The target is the plasmid mobilization relaxosome protein MobC from Oscillospiraceae.

Target sequence: MSRNIVRHLRFSKSEYEAVSRKASYLKMPKGRFIRKIAVQGNMKRYDLYELRKITRAFNYCGDSLGQIRKIAETEKSEYLPEIENLQDRFLNISKSFEKEIKKLRPNVLL

Starting nanobody, numbered sequentially along the chain: QVQLQESGGGSVQAGGSLTLSCAASGYAFRYKSMGWFRQAPGKENEGVAAISIDGSDTTYADSVKGRFTISRDNAKDTVYLRMNSLKPEDTAIYYCASGLLADLEGDLVNYWGQGTQVTVSS

Predicted starting complex, target first:
Amino acid sequence: MSRNIVRHLRFSKSEYEAVSRKASYLKMPKGRFIRKIAVQGNMKRYDLYELRKITRAFNYCGDSLGQIRKIAETEKSEYLPEIENLQDRFLNISKSFEKEIKKLRPNVLL
Amino acid sequence: QVQLQESGGGSVQAGGSLTLSCAASGYAFRYKSMGWFRQAPGKENEGVAAISIDGSDTTYADSVKGRFTISRDNAKDTVYLRMNSLKPEDTAIYYCASGLLADLEGDLVNYWGQGTQVTVSS
Repeated sequence: MSRNIVRHLRFSKSEYEAVSRKASYLKMPKGRFIRKIAVQGNMKRYDLYELRKITRAFNYCGDSLGQIRKIAETEKSEYLPEIENLQDRFLNISKSFEKEIKKLRPNVLL
Repeated sequence: QVQLQESGGGSVQAGGSLTLSCAASGYAFRYKSMGWFRQAPGKENEGVAAISIDGSDTTYADSVKGRFTISRDNAKDTVYLRMNSLKPEDTAIYYCASGLLADLEGDLVNYWGQGTQVTVSS
């Protein structure tokens, strides 16, 4: 195996201590730990493109549902309770999605 | 289409208080998480505070924790940032942000306000 490319990195004291602590926890040399995270670490850039599209779609659906509810109220529609139930379901799904996306954020730690 | 309008900015002496408001229009506010970001001259944009869709989860930058409070009023389609014990380093343009995810990263924000200036004199 050939590792003949060298790059110099500067760390703050706190950054280096964090790297050292994580590498030590895994019983791994610091150089190997840094390479492993950089090479095999999770890059979220393309996920952000798809997540942005999904969040935009959620916002659009929420706005549309709000407009539909308003029309139903104005016209005193007999289906208003069913529309309100759909709004409650959409709110619950939105909250669940928010929670799951938060878990998927790039994890900087162990 | 979502439109966000900030208000409540201005000048204040160090140690003073301000409350920023962000009014949302043209959409269903209750399905969106909200946040505040700021940009000081010569510095990068940074997340200040965020509040989840139902208001149960709030997040603050370490630099403002204990001094700033984010809240939301779904009846008025408005999010607030109450800023106490203001310091000169809090001087910045403050931006309201809206999206599905309430955090300080900003990369999943779908809509931004135009900004409001806050100036804190020593």

All structures and outcomes here are model predictions, untested by experiment.

## Mutant 1

Q: The starting nanobody is the first reference, the design to beat. Its Ser33 in CDR1 grazes target Glu98, and its Glu105 in CDR3 lies against target Arg105. What happens with Ser33 to Gly and Glu105 to Tyr?

A: The pair is predicted to be advantageous and becomes the reference. Both positions keep their partners, while binder Tyr27 gains target Gly66 and Gln67, and binder Ala28 gains target Asp63. CDR1 may settle more closely, though neither mutation can be credited alone.

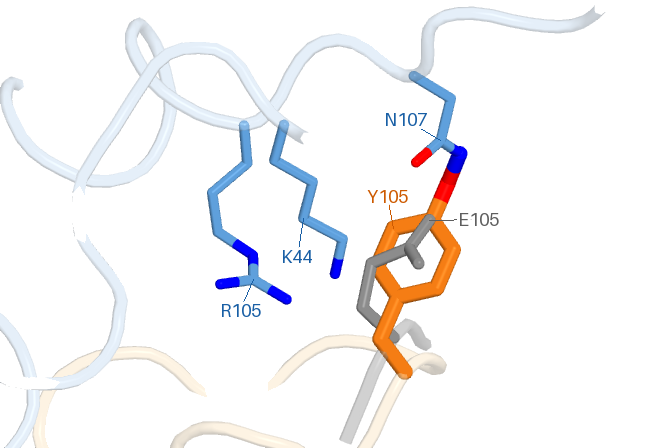
Glu105 to Tyr near target Lys44, Arg105 and Asn107, with the old side chain gray, the new one orange and target residues blue. Each close-up shows one of several predicted models, with close polar atoms joined by dashes; the discussion ignores those that don't recur across predictions.

## Mutant 2

Q: Binder Tyr105 rests on target Arg105. Binder Asp107 forms a salt bridge with that arginine, touches target Leu48 and makes a backbone hydrogen bond to target Arg52. How do Tyr105 to Phe and Asp107 to Ser fare?

A: Together they are predicted to be damaging. Phe105 preserves the packing, but Ser107 keeps only the backbone bond, and binder Leu108 loses target Arg105. The missing negative charge is a plausible cause.

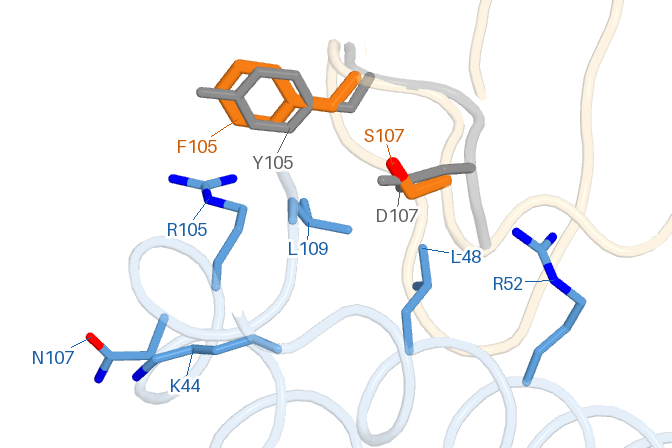
Tyr105 to Phe and Asp107 to Ser near target Leu48, Arg52 and Arg105.

## Mutant 3

Q: Binder Ser52 in CDR2 barely reaches target Glu98. Binder Tyr111 touches target Asn59 and hydrogen-bonds to target Asp63. What follows from Ser52 to Arg with Tyr111 to Phe?

A: The prediction is that they are damaging. The new arginine pairs with target Glu98, but Phe111 lacks the hydroxyl that bonded to target Asp63. Binder Ile53 also loses its backbone bond, and binder Asp57 its salt bridge. These losses may outweigh the gains.

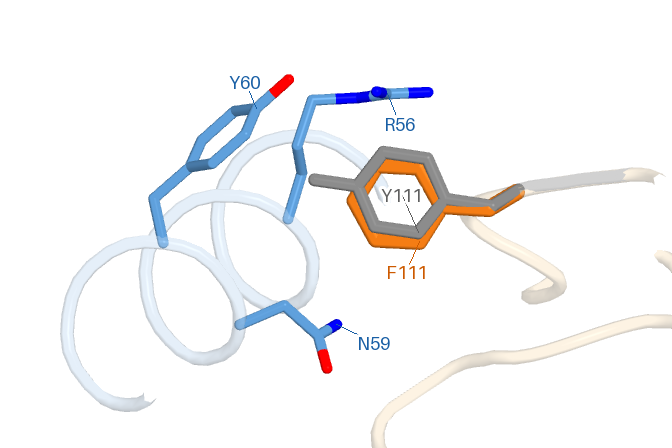
Tyr111 to Phe near target Arg56, Asn59 and Tyr60, with the old binder laid onto the new pose.

## Mutant 4

Q: Binder Tyr31 in CDR1 sits against target Gly62, Phe90 and Leu91. What does Tyr31 to Phe do?

A: It is predicted to be tolerated, with no real change, so the reference stays. Phe31 keeps all three contacts and adds target Gln87. This largely nonpolar patch seems to need the ring more than the hydroxyl.

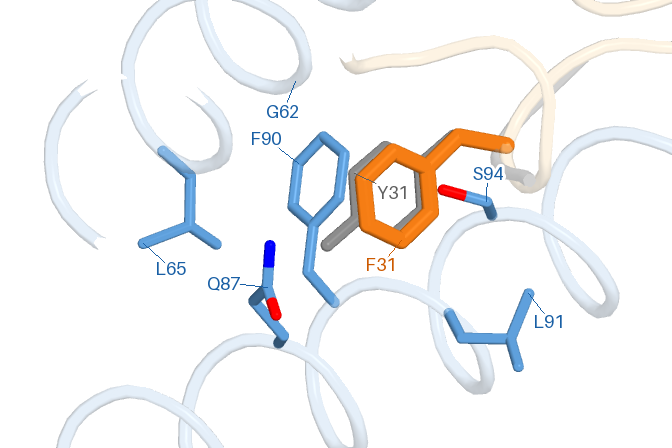
Tyr31 to Phe among target Gly62, Gln87, Phe90 and Leu91.

## Mutant 5

Q: Binder Leu101 in CDR3 touches target Ile101, Lys102 and Arg105. What is the effect of Leu101 to Met?

A: This mutation is predicted to be damaging. Methionine keeps those partners and adds target Glu98, so the contacts do not explain the result. Its more flexible chain may be costlier to hold in place.

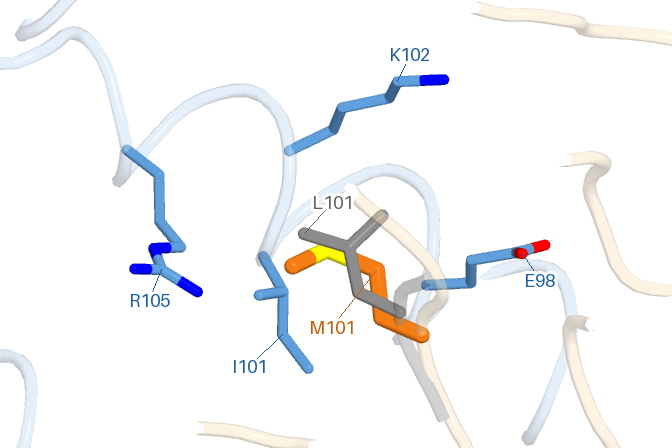
Leu101 to Met beside target Glu98, Ile101, Lys102 and Arg105.

## Mutant 6

Q: Binder Asp54 in CDR2 lies against target Lys95. How does Asp54 to Leu compare?

A: It is predicted to be damaging. Leucine contacts target Leu91 instead, and two salt bridges disappear: binder Arg30 to target Asp88, and binder Asp57 to target Lys102. An acid beside the lysine may help position the loop.

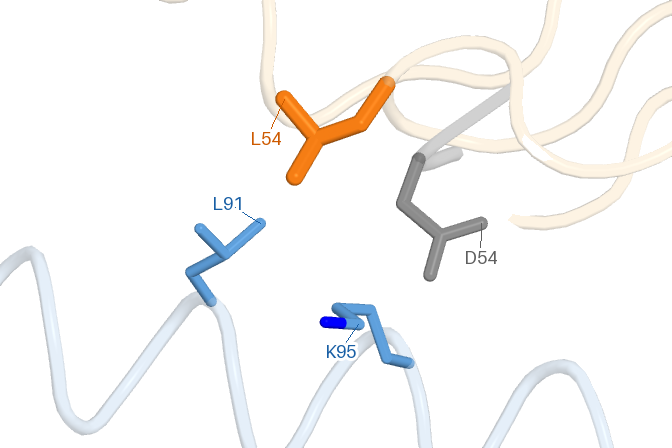
Asp54 to Leu near target Leu91 and Lys95.

## Mutant 7

Q: Binder Asp107 engages target Leu48, Arg52 and Arg105. What happens with Asp107 to Glu?

A: The swap is predicted to be damaging. Glutamate keeps all three interactions, but binder Leu108 loses target Arg105 and binder Ala28 loses target Asp63. The extra methylene may shift the fit, suggesting that length matters here as well as charge.

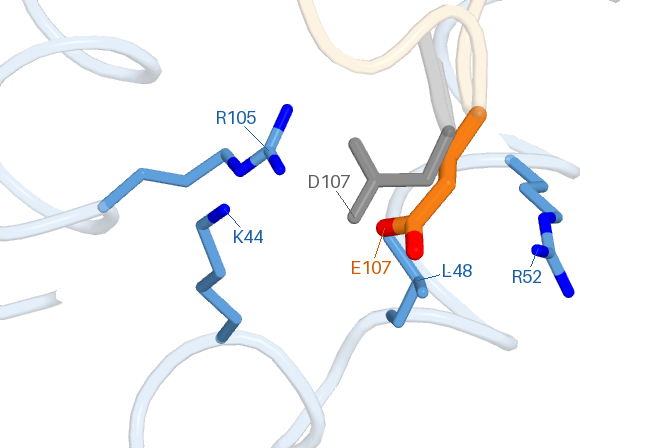
Asp107 to Glu near target Leu48, Arg52 and Arg105.

## Mutant 8

Q: Binder Gly33 is just within reach of target Glu98, and binder Asp57 pairs with target Lys102. What comes of Gly33 to Arg and Asp57 to Glu?

A: The combination is predicted to be severely damaging. Arg33 forms a salt bridge with target Glu98, and Glu57 retains the existing one. However, binder Leu101 loses target Lys102 and Arg105, and binder Asp107 loses its salt bridge. The bulky arginine may displace CDR3, though its effect is not isolated.

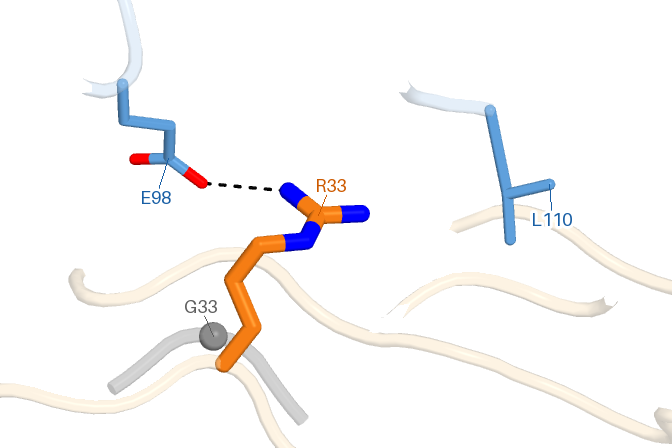
Gly33 to Arg near target Glu98 and Leu110.

## Mutant 9

Q: Binder Ile53 in CDR2 nestles against target Ser94, Lys95 and Glu98, with a backbone hydrogen bond to the last. What about Ile53 to Phe?

A: The predicted effect is strongly damaging. The ring touches target Leu91 and Lys95, giving up Ser94 and Glu98, and CDR1 loses several contacts. Phenylalanine is probably too large for this spot on the helix.

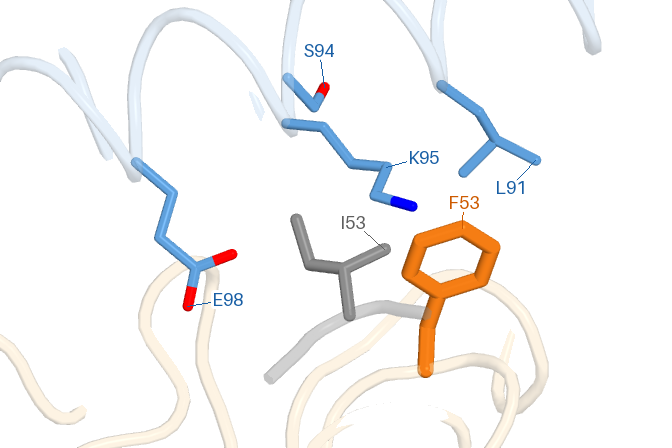
Ile53 to Phe beside target Leu91, Ser94, Lys95 and Glu98.

## Mutant 10

Q: Binder Ile53 contacts target Ser94, Lys95 and Glu98, while binder Asn110 in CDR3 touches and hydrogen-bonds to target Asn59. How do Ile53 to Leu and Asn110 to Ser perform?

A: They are predicted to be damaging. Leu53 keeps the same contacts, while Ser110 retains the hydrogen bond without the packing. Binder Asp54 gains a salt bridge and binder Arg30 loses one. Altered shape at either position could be responsible.

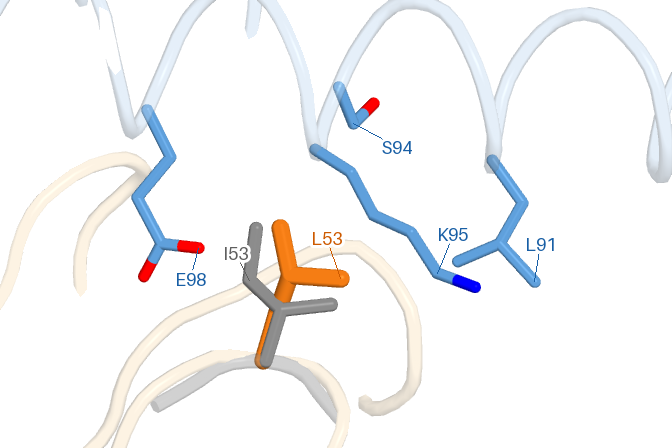
Ile53 to Leu beside target Leu91, Ser94, Lys95 and Glu98.

## Mutant 11

Q: Binder Ala28 touches target Asp63, and binder Tyr31 covers target Gly62, Phe90 and Leu91. What results from Ala28 to Ser with Tyr31 to Arg?

A: This mutant is predicted to be highly damaging. Ser28 makes no lasting contact, and Arg31 reaches only target Gln87 and Leu91. Binder Lys32 and Tyr111 also stop packing against target Asn59. A charged chain is probably a poor cover for the nonpolar patch, though the serine may contribute.

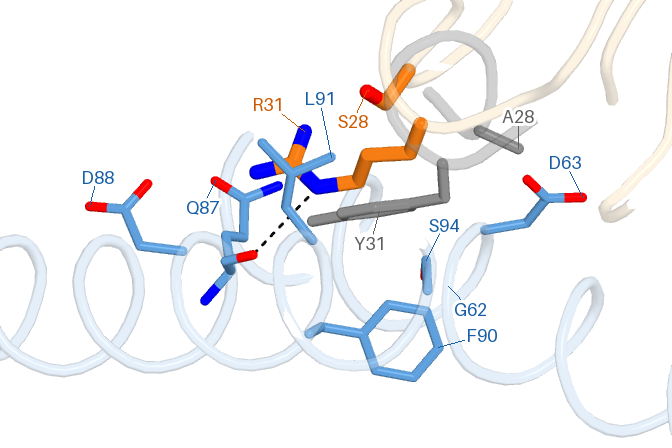
Ala28 to Ser and Tyr31 to Arg near target Gly62, Asp63, Gln87, Phe90 and Leu91.

## Mutant 12

Q: Binder Ala28 in CDR1 rests on target Asp63. What does Ala28 to Gly bring?

A: Glycine is predicted to be advantageous, and this mutant becomes the reference. Its backbone hydrogen-bonds to target Asp63. Removing the methyl group probably lets the loop approach the helix more easily.

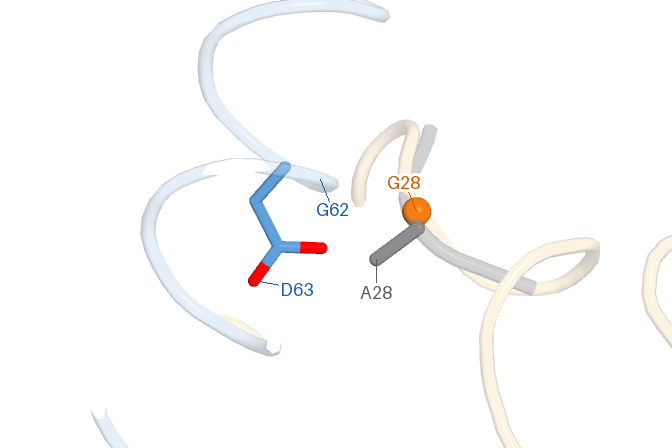
Ala28 to Gly next to target Gly62 and Asp63.

## Mutant 13

Q: Binder Arg30 pairs with target Asp88. Binder Tyr31 covers target Gly62, Phe90 and Leu91 and now hydrogen-bonds to target Gln87. What happens with Arg30 to Tyr and Tyr31 to Ser?

A: The pair is predicted to be tolerated, about level with the reference, which stays. Ser31 only skims the patch, but Tyr30 lies against target Gly62, Gln87 and Leu91 and hydrogen-bonds to the Gly62 backbone. The new ring seems to stand in for the old one.

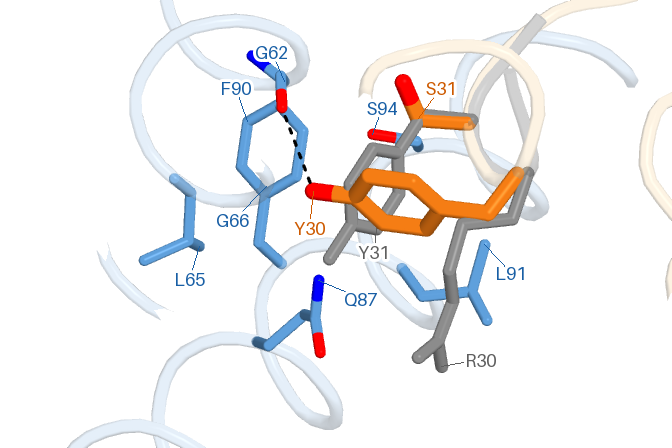
Arg30 to Tyr and Tyr31 to Ser near target Gly62, Gln87, Phe90 and Leu91.

## Mutant 14

Q: Binder Gly33 has only a glancing contact with target Glu98. How does Gly33 to Asn turn out?

A: It is predicted to be severely damaging. Asparagine hydrogen-bonds to target Glu98, but binder Gly28 loses its hydrogen bond, binder Arg30 its salt bridge and binder Ile53 its contact with target Ser94. As mutant 8 also suggests, a sizable side chain here may disturb the surrounding loops.

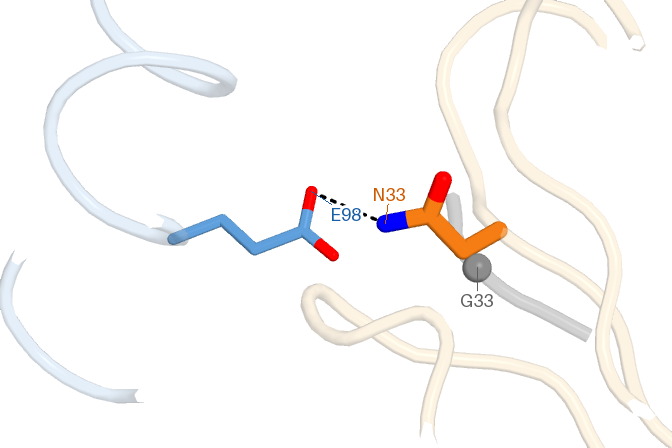
Gly33 to Asn beside target Glu98.

## Mutant 15

Q: Binder Tyr31 touches target Gly62, Phe90 and Leu91 and bonds to target Gln87. Binder Ala102 in CDR3 has no consistent target contact. What do Tyr31 to Phe and Ala102 to Val do together?

A: They are predicted to be advantageous and are carried into a new reference. Phe31 packs against all four residues, while Val102 still has no steady partner. Binder Arg30 gains a hydrogen bond to target Gln87, and binder Leu101 reaches target Glu98. Phe31 alone made little difference in mutant 4, so valine may help by shaping CDR3, although that comparison predates Gly28.

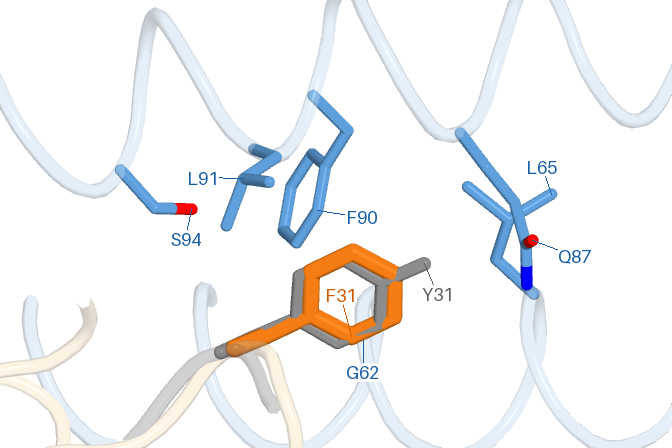
Tyr31 to Phe among target Gly62, Leu65, Gln87, Phe90 and Leu91.

## Mutant 16

Q: Binder Tyr27 spans target Gly66, Gln67 and Lys70, while binder Gly28 now only brushes target Gly62 and Asp63. What follows from Tyr27 to Pro and Gly28 to Tyr?

A: These mutations are predicted to be very damaging. Pro27 keeps only target Gly66. Tyr28 contacts target Gly62, Leu65, Gly66 and Gln87, but binder Phe31 loses target Gly62 and Phe90. Binder Arg30 loses its salt bridge and ends up near the like charge of target Arg69. The added bulk, the rigid proline or both may rearrange CDR1.

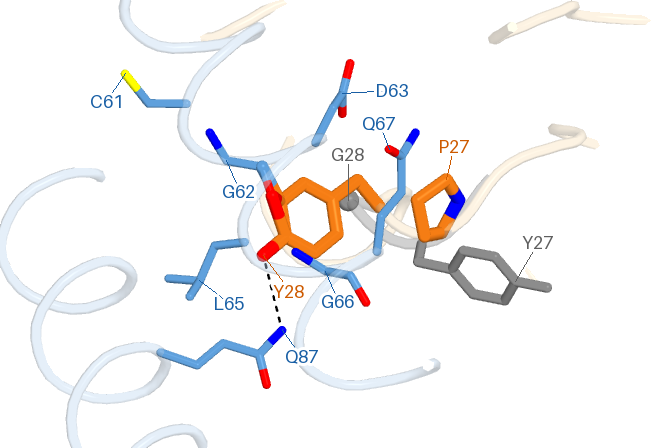
Tyr27 to Pro and Gly28 to Tyr near target Gly62, Leu65, Gly66, Gln67 and Gln87.

## Mutant 17

Q: Binder Phe31 lies on target Gly62, Gln87, Phe90 and Leu91. What is the effect of Phe31 to Leu?

A: Leucine is predicted to be strongly damaging. It keeps three partners but misses target Gln87. Binder Arg30 also loses its bond to that glutamine and approaches target Arg69. Hydrophobicity alone seems insufficient: the patch appears to suit a flat ring, whether from position 31 or, as in mutant 13, position 30.

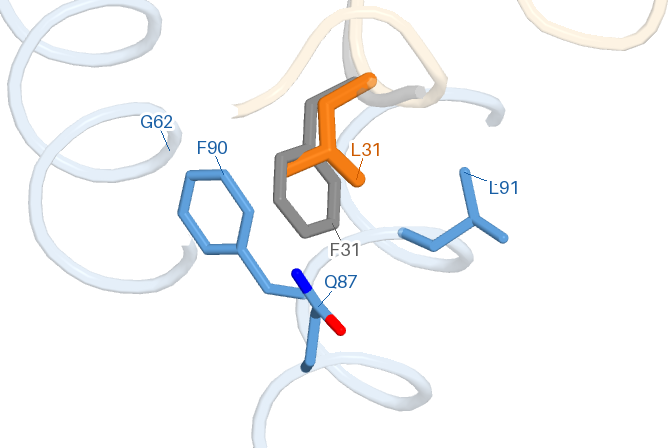
Phe31 to Leu among target Gly62, Gln87, Phe90 and Leu91.

## Mutant 18

Q: Binder Arg30 hydrogen-bonds to target Gln87 and pairs with target Asp88. Binder Asn110 touches and hydrogen-bonds to target Thr55 and Asn59. How do Arg30 to Ile and Asn110 to Ala fare?

A: They are predicted to be tolerated, with no clear gain, and the reference stands. Ile30 rests on target Gln87 and Ala110 on target Asn59. Binder Phe31 gains target Leu65, and the backbone of binder Leu100 bonds to target Asn59. These contacts may offset the lost polar ones.

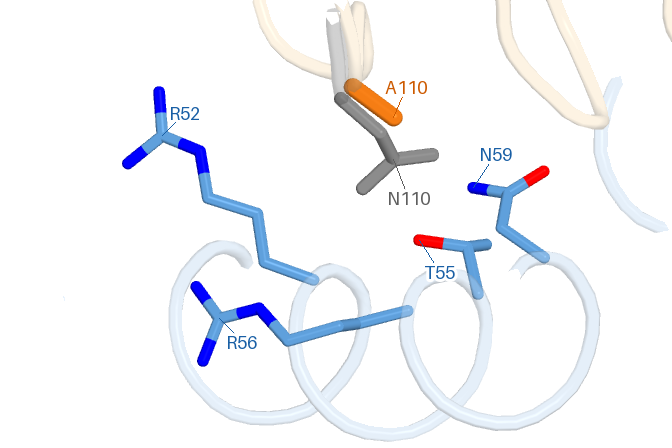
Asn110 to Ala near target Arg52, Thr55, Arg56 and Asn59.

## The final design

Mutant 15 is the best design overall, predicted to be far better than the start, with a moderately confident modelled interface. It carries Ala28 to Gly, Tyr31 to Phe, Ser33 to Gly, Ala102 to Val and Glu105 to Tyr.

Final sequence: QVQLQESGGGSVQAGGSLTLSCAASGYGFRFKGMGWFRQAPGKENEGVAAISIDGSDTTYADSVKGRFTISRDNAKDTVYLRMNSLKPEDTAIYYCASGLLVDLYGDLVNYWGQGTQVTVSS

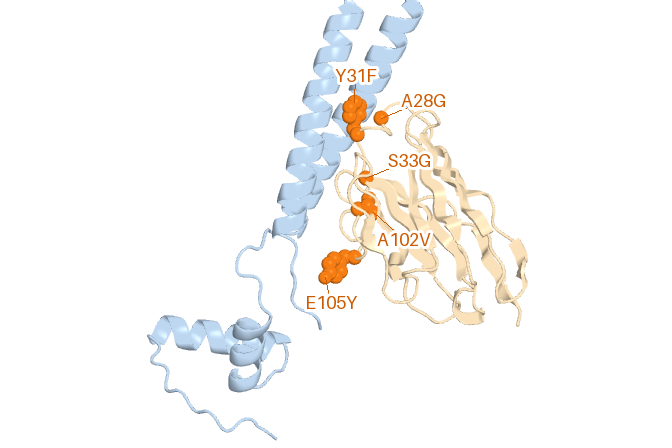
The whole final complex, with the target pale blue, the binder pale orange and side chains that differ from the start as orange spheres.

## What this target wants

In CDR1, the predictions favor an aromatic ring over target Gly62, Gln87, Phe90 and Leu91, supplied by binder Phe31 or Tyr31, or by Tyr30 when paired with Ser31. They favor glycine at binder positions 28 and 33, with Tyr27 kept along target Gly66, Gln67 and Lys70.

In CDR2, they favor binder Ile53 against target Ser94, Lys95 and Glu98, with Asp54 and Asp57 facing the target's lysines. In CDR3, they favor binder Leu101 against target Ile101 and the short acid Asp107 against target Arg105. Binder Tyr105 and Val102 each arrived with another mutation, so their own value is uncertain. Binder Lys32, Leu100, Asp103 and Leu108 also carry the modelled interface but were never varied, while the polar side chains of Arg30 and Asn110 appear replaceable.

The predictions argue against an aromatic ring at binder position 53, leucine at 31 or 54, and longer substitutes at 101 and 107. They also discourage reaching for target Glu98 with larger side chains at binder positions 33 or 52: each such mutant makes the new bond, loses established contacts and fares worse.